The starting design was a nanobody set against an FAD-binding FR-type domain-containing protein, which it met with all three CDR loops and part of its framework.

Target: MYQIISKETLAPAIHEYEILAPKVAKKAKAGQFVILRVDENGERIPLTIADYNREAGTITIVFAEAGYSTKKLAKLNAGDAVQDFVGPLGVPSHVERFGKVVMVAGGVGVLRFSPSPGI

Starting nanobody: QVQLQESGGGLVQPGGSLRLSCAASGFTSDKDVNYWVRQAPEKGLEWVSTILEEFGLIYYKDSVKGRFTVSRDNAKNTLYLQMNSLKPEDAAQYYCARQVIDFEDGEIIEYRGQGTQVTVSS

Backbone model:
């Protein structure tokens, strides 16, 4: 289980979570992603690592409510936990000059608002 | 036991095409993350494409979008990289790689093949 340390709503239906995942945070690099599942009945969704803090052992994700799973995720709050939070996945990139990267999961349009992984 | 094998590299003129293959054997999951990377002489590994098979999604590096296409033959457990409109800067050793995920313990094991050479010259 991976605890949500903080939640911020950045805009209507767009949320930023800080999630306690020390092993992921230890290895995370810019341009990588995680695969998250809210509970054992939930579907897995890929989300870009928006930020990480190695000292705190946390990963920041930003997501939009687009389908069932992201709306289910959005109903959680600080102190709640997610079932799966696996990463870092993908290839590191040189995207530090870009702002936050937003990945959106949902149906055929999964990740439609995300830029391509950097490099 | 498990193996990734790239093939289909070769010499091509600028503007030409090649189709790379990544044959996978010994893998038991379709939930792994696959990707293509390349390495030119005296450079580090450069990301080319990420394939999220479980989701049916494929992402490309901006400089190859519209020129490179990934496809899969499920019967052969083989990924393909169709490379069109090749440029001198595309010349590299191309590798397919796979990140195998154990969701119960969060462990990730990365496998990479030996690569196949793509040369682009006039």
């Amino acid at each position: 289980m991976y605890q949500i340390i903080s939640k911020e709503t950045l805009a209507p239906a767009i949320h930023e979570y800080e999630i306690l995942a020390p092993k992921v945070a230890k290895k995370a690099k810019a341009g990588q992603f995680v695969i998250l599942r809210v509970d054992e009945n939930g579907e897995r969704i890929p989300l870009t690592i928006a930020d990480y803090n190695r000292e705190a052992g946390t990963i920041t994700i930003v997501f939009a409510e687009a389908g069932y799973s992201t709306k289910k995720l959005a109903k959680l709050n600080a102190g709640d936990a997610v079932q799966d939070f696996v990463g870092p996945l993908g290839v590191p990139s040189h995207v530090e000059r870009f702002g936050k990267v937003v990945m959106v999961a949902g149906g055929v349009g999964v990740l439609r608002f995300s830029p391509s992984p950097g490099i | 036991q498990v193996q990734l094998q790239e093939s289909g590299g070769g010499l091509v003129q600028p503007g030409g095409s090649l189709r790379l293959s990544c044959a996978a054997s010994g893998f038991t999951s379709d939930k792994d993350v696959n990707y293509w990377v390349r390495q030119a002489p005296e450079k580090g590994l450069e990301w080319v494409s990420t394939i999220l098979e479980e989701f049916g999604l494929i992402y490309y590096k901006d400089s190859v979008k519209g020129r490179f296409t990934v496809s899969r033959d499920n019967a052969k457990n083989t990924l393909y990289l169709q490379m069109n409109s090749l440029k001198p800067e595309d010349a590299a050793q191309y590798y397919c790689a796979r990140q195998v995920i154990d969701f119960e313990d969060g462990e990730i094991i990365e496998y990479r093949g030996q690569g196949t050479q793509v040369t682009v010259s006039s």

The binder's Val33, Thr50 and Leu52 gathered around target Phe33, while its Tyr35, Val37 and Trp47 surrounded target Val91. From CDR3, Gln99, Ile101 and Ile108 covered the target stretch from Val86 to Gly90. Binder Phe55 and Phe103 leaned on target Arg44, which also had the binder's positively charged Lys31 close by.

All structures and effects on binding described here were computed, and none was measured in a laboratory. Residues are numbered sequentially along each chain, without an antibody numbering scheme. Each round built on the best design so far, called the reference, and was compared with it.

## Round 1: Lys31→Arg and Phe55→Tyr

Together, Lys31→Arg in CDR1 and Phe55→Tyr in CDR2 were predicted to be tolerated, and the starting design remained the reference. Arginine still placed a positive charge beside target Arg44. In a shifted pose, the tyrosine stayed against target Arg44 and Pro46 and hydrogen-bonded to the Arg44 backbone, but gave up contact with target Ile45.

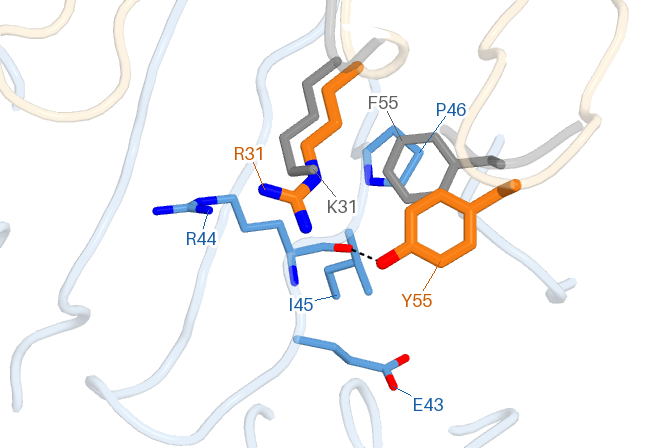
Lys31→Arg and Phe55→Tyr near target Glu43, Arg44, Ile45 and Pro46, with old side chains in gray, new ones in orange and target residues in blue. Only one of the repeated predictions is pictured each time, with dashes for its possible hydrogen bonds; the description keeps to bonds found in a majority of the models.

## Round 2: Ile101→Pro

Ile101→Pro in CDR3 came out level in the prediction and was not kept. Isoleucine had rested on target Val86 and Leu89, whereas proline only grazed Val86. The binder repositioned with no clear penalty, suggesting that those contacts were dispensable in this setting.

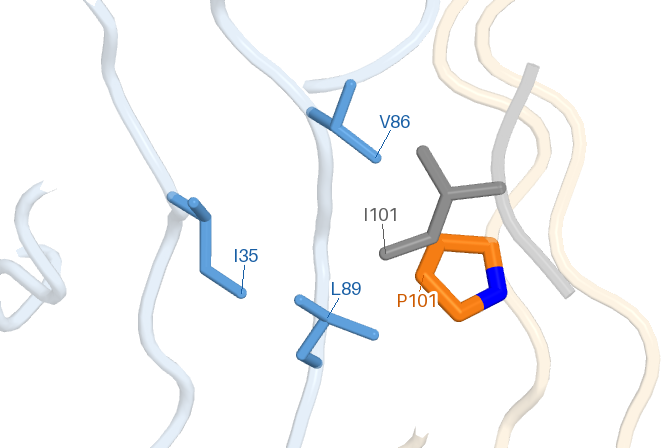
Ile101→Pro beside target Ile35, Val86 and Leu89.

## Round 3: Tyr59→Glu and Ile108→Gln

The pairing of Tyr59→Glu in CDR2 with Ile108→Gln in CDR3 ranked lower and was dropped. Neither residue at binder position 59 made a lasting contact. As the pose moved, Gln108 kept target Leu89 and hydrogen-bonded to the backbone of target Pro88, but lost the isoleucine's contacts with Val86 and Gly87. A polar amide may suit this greasy stretch poorly, though either substitution could have been responsible.

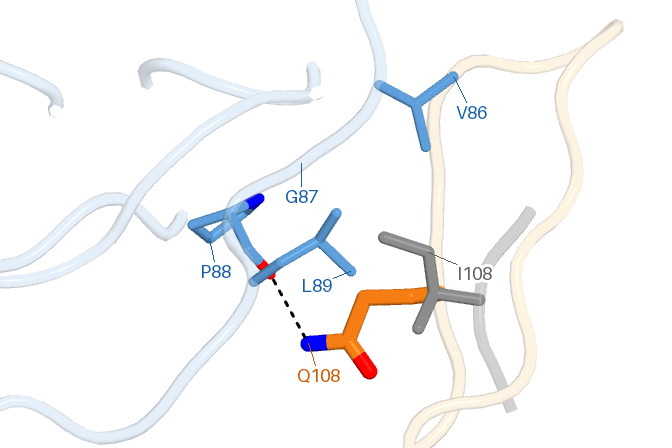
Ile108→Gln against target Val86, Gly87, Pro88 and Leu89.

## Round 4: Tyr35→Arg

Tyr35→Arg in CDR1 was predicted to be severely damaging, so the reference stood. The tyrosine had covered target Val91, and with arginine the binder could no longer be placed reliably. A plausible reason is the cost of burying a charge against a hydrophobic side chain.

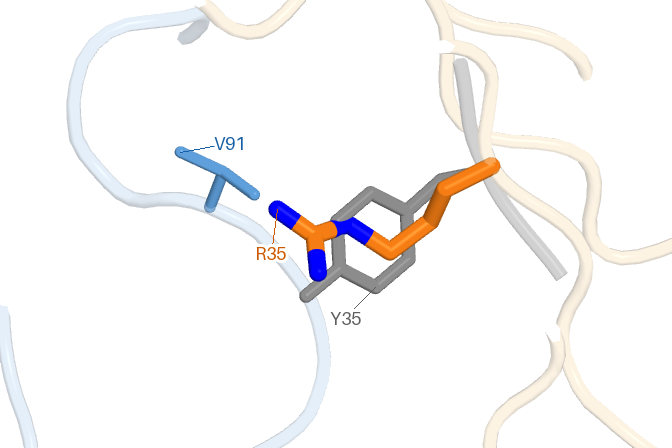
Tyr35→Arg next to target Val91.

## Round 5: Leu57→Gln

Leu57→Gln in CDR2 made little difference to the prediction and was not adopted. Leucine had only brushed target Val108, and glutamine found no regular partner, so there was apparently little to lose.

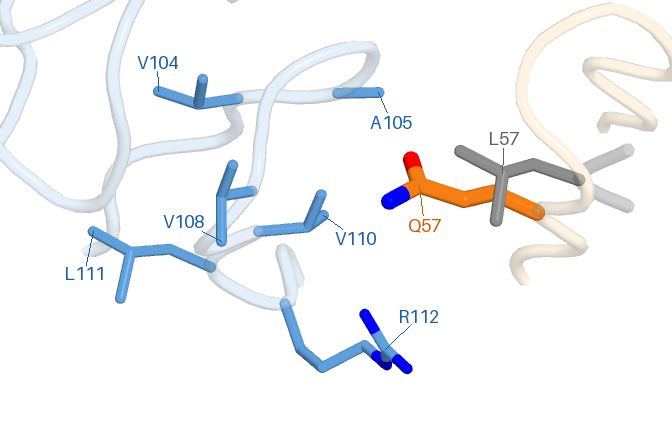
Leu57→Gln with nearby target residues, including Val104, Val108 and Leu111.

## Round 6: Lys31→Tyr

With Lys31→Tyr, the design came out ahead in the prediction and became the reference. Where lysine had set one positive charge near another, tyrosine lay against target Arg44. The gain probably reflected both relief from repulsion and the affinity of aromatic rings for arginine's flat, charged end.

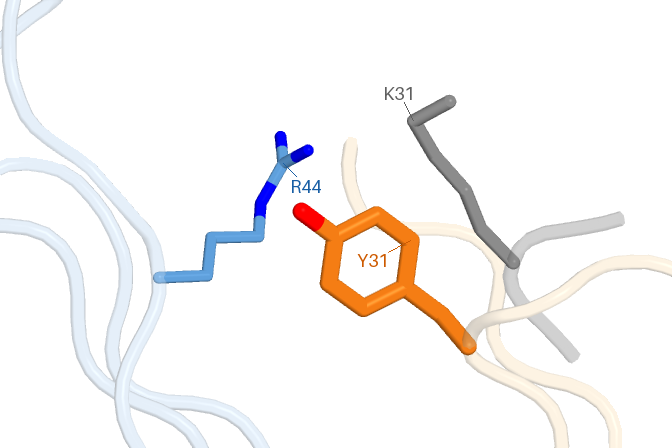
Lys31→Tyr beside target Arg44.

## Round 7: Ile109→His

Ile109→His in CDR3 ranked about the same as the reference and was left behind. Neither side chain engaged the target consistently, which fits the neutral result despite some reshuffling of contacts elsewhere.

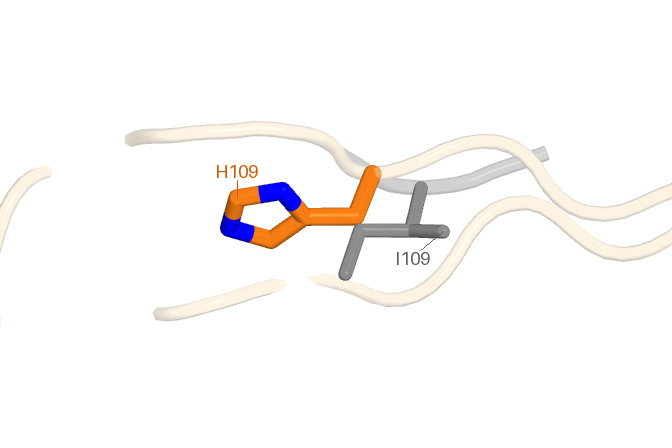
Ile109→His, with no target residue near enough to be drawn.

## Round 8: Ile108→Val

Ile108→Val was predicted to be advantageous and was carried forward. One carbon smaller, valine retained target Gly87 and Leu89 but let go of Val86. The binder settled differently, bringing its Tyr31 to target Ile35, its Trp47 to target Arg97 and its Tyr59 to target Phe98, while its Leu52 left target Pro46. The benefit may have come from this new seating, allowed by a shorter side chain that was still hydrophobic.

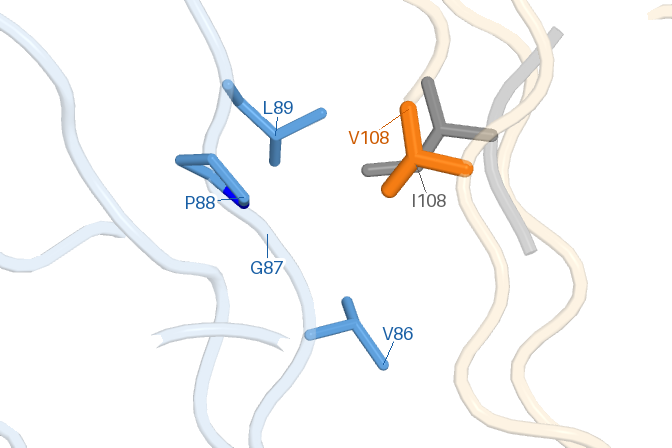
Ile108→Val against target Val86, Gly87, Pro88 and Leu89.

## Round 9: Ile101→Phe and Phe103→Trp

Two enlargements in CDR3, Ile101→Phe and Phe103→Trp, came out behind in the prediction and were discarded. Phe101 added target Ile35 to its contacts, and Trp103 met the same target residues as before: Ile35, Arg44, Asp84 and Val86. However, the pose changed, separating binder Trp47, Phe55 and Tyr59 from target Arg97, Ile45 and Phe98, respectively. The combined bulk may have disturbed the wider fit.

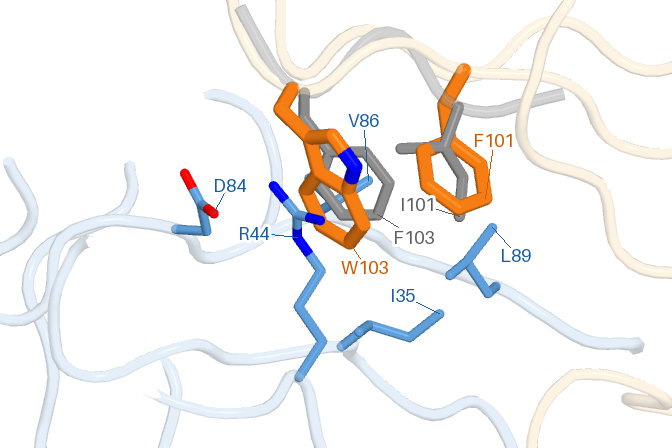
Ile101→Phe and Phe103→Trp among target Ile35, Arg44, Asp84, Val86 and Leu89.

## Round 10: Phe55→Val and Ile101→Ser

Combining Phe55→Val with Ile101→Ser gave a design that ranked far lower, leaving the reference unchanged. The phenylalanine had spanned target Ile35, Arg44, Ile45 and Pro46, of which valine reached only Pro46. Serine merely skimmed target Val86 and Leu89. Since proline had been tolerated at position 101, the lost ring is the likelier cause, but neither substitution was tested alone.

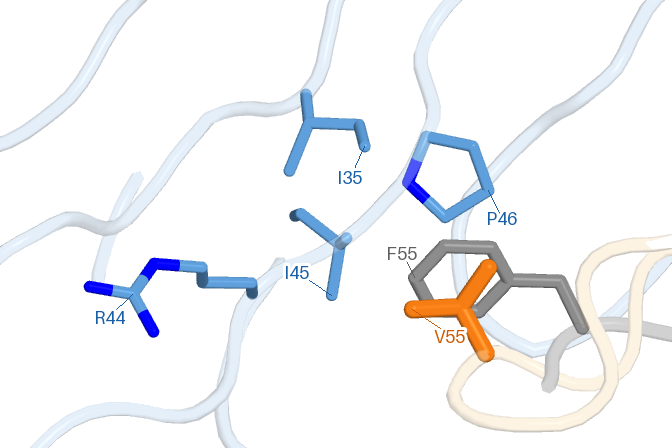
Phe55→Val beside target Ile35, Arg44, Ile45 and Pro46.

## Round 11: Val33→Leu and Glu110→Asp

Val33→Leu in CDR1 and Glu110→Asp in CDR3 together ranked higher, and both entered the reference. Binder Val33 had by now been touching target Leu89, and the longer leucine met target Phe33 instead. Binder Leu57 joined it on that ring, while binder Glu107 reached target Lys23 and binder Val108 made a backbone hydrogen bond to target Lys27. Position 110 had no stable contact before or after. Better hydrophobic cover of target Phe33 is an appealing explanation, although an indirect effect of the aspartate cannot be excluded.

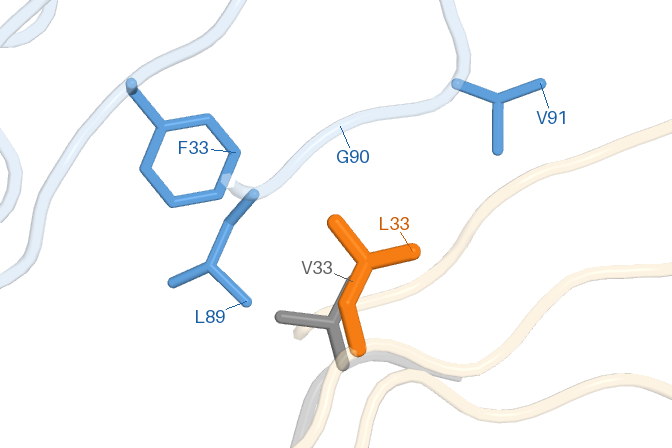
Val33→Leu with target Phe33, Leu89, Gly90 and Val91.

## Round 12: Gln99→His and Gly106→Val

The CDR3 substitutions Gln99→His and Gly106→Val were predicted to be highly damaging and were rejected. Glutamine had lain against target Leu89 and Gly90, hydrogen-bonding to the latter's backbone, while glycine had lightly touched target Tyr2, Lys23 and Val86. The variant yielded no trustworthy binding arrangement. Histidine may have missed the hydrogen bond, or valine may have blocked a loop shape that glycine allowed.

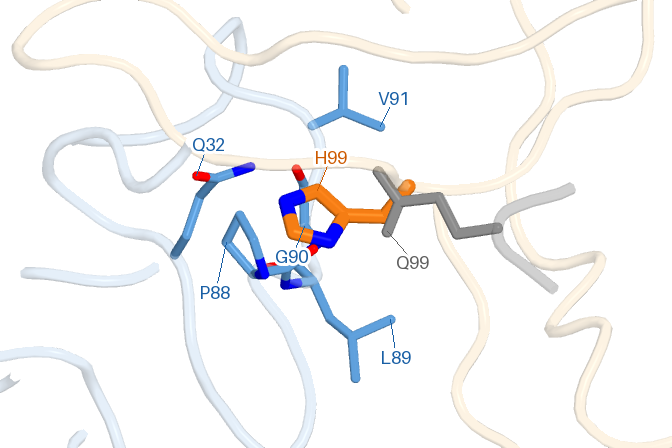
Gln99→His, laid onto the reference's pose, near target Gln32, Pro88, Leu89, Gly90 and Val91.

## Round 13: Ser29→Asp and Tyr31→Phe

In CDR1, Ser29→Asp with Tyr31→Phe came out far behind in the prediction, and neither was kept. Position 29 had no settled target partner in either form. Phe31 held on to target Ile35 but lost Arg44, and the contacts gained in round 11 by binder Leu57, Glu107 and Val108 disappeared. Tyrosine's hydroxyl may help seat the ring against the arginine, but the new charge at position 29 could also have contributed.

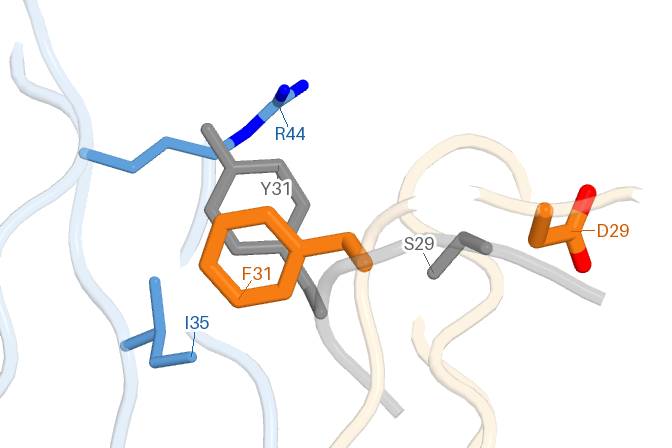
Ser29→Asp and Tyr31→Phe with target Ile35 and Arg44.

## Round 14: Tyr31→Val

Tyr31→Val ranked far lower, so tyrosine stayed. Valine lost target Arg44 and scarcely reached target Ile35, and the same contacts of binder Leu57, Glu107 and Val108 fell away. This lone substitution showed that position 31 itself mattered to the prediction, probably because a small side chain could not bridge both target residues.

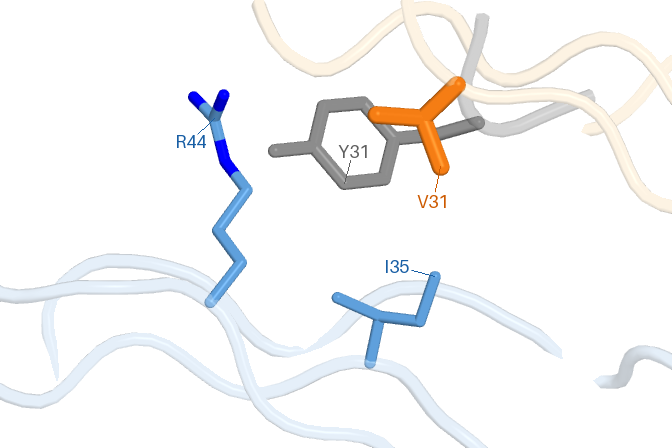
Tyr31→Val beside target Ile35 and Arg44.

## Round 15: Leu52→Met

Leu52→Met in CDR2 was predicted to be tolerated but did not displace the reference. The flexible methionine kept target Phe33 and extended to target Ile35, while binder Leu57 slipped off Phe33. The gain and loss may have cancelled out.

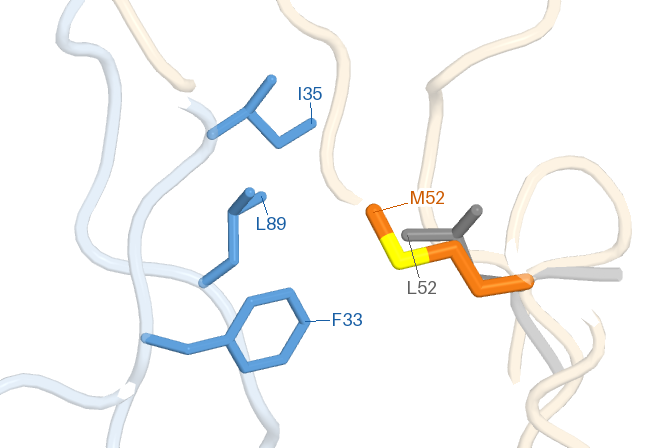
Leu52→Met near target Phe33, Ile35 and Leu89.

## What the predictions favor

The best design was that of round 11, carrying Lys31→Tyr, Val33→Leu, Ile108→Val and Glu110→Asp. It ranked far higher than the start, and its interface was predicted with moderate confidence.

Final nanobody: QVQLQESGGGLVQPGGSLRLSCAASGFTSDYDLNYWVRQAPEKGLEWVSTILEEFGLIYYKDSVKGRFTVSRDNAKNTLYLQMNSLKPEDAAQYYCARQVIDFEDGEVIDYRGQGTQVTVSS

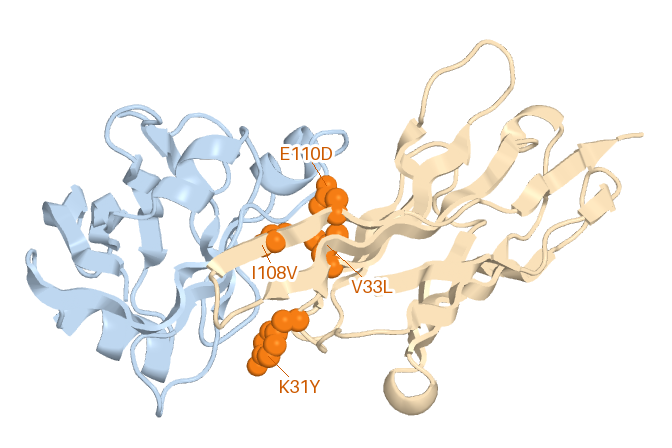
The whole final complex, with the target in pale blue, the binder in pale orange and side chains that differ from the start as orange spheres.

Around target Ile35 and Arg44, the predictions favor aromatic binder residues: tyrosine at 31 and phenylalanine at 55 and 103. Target Phe33 is covered by binder leucines at 33, 52 and 57, with methionine acceptable at 52, and target Val91 by binder Tyr35 and Trp47. Along target Val86 to Gly90, the favored arrangement has a compact hydrophobic residue at binder position 108 and a backbone hydrogen bond from Gln99, with some latitude at 101. Modelled salt bridges join binder Asp62 to target Arg97 and binder Glu107 to target Lys23, though neither was tested by substitution.

The predictions argue most directly against arginine at binder position 35 and lysine or valine at 31. Paired substitutions give less certain warnings against shrinking 55, enlarging 101 and 103 together, making 108 polar, removing the hydroxyl at 31, or replacing Gln99 and Gly106.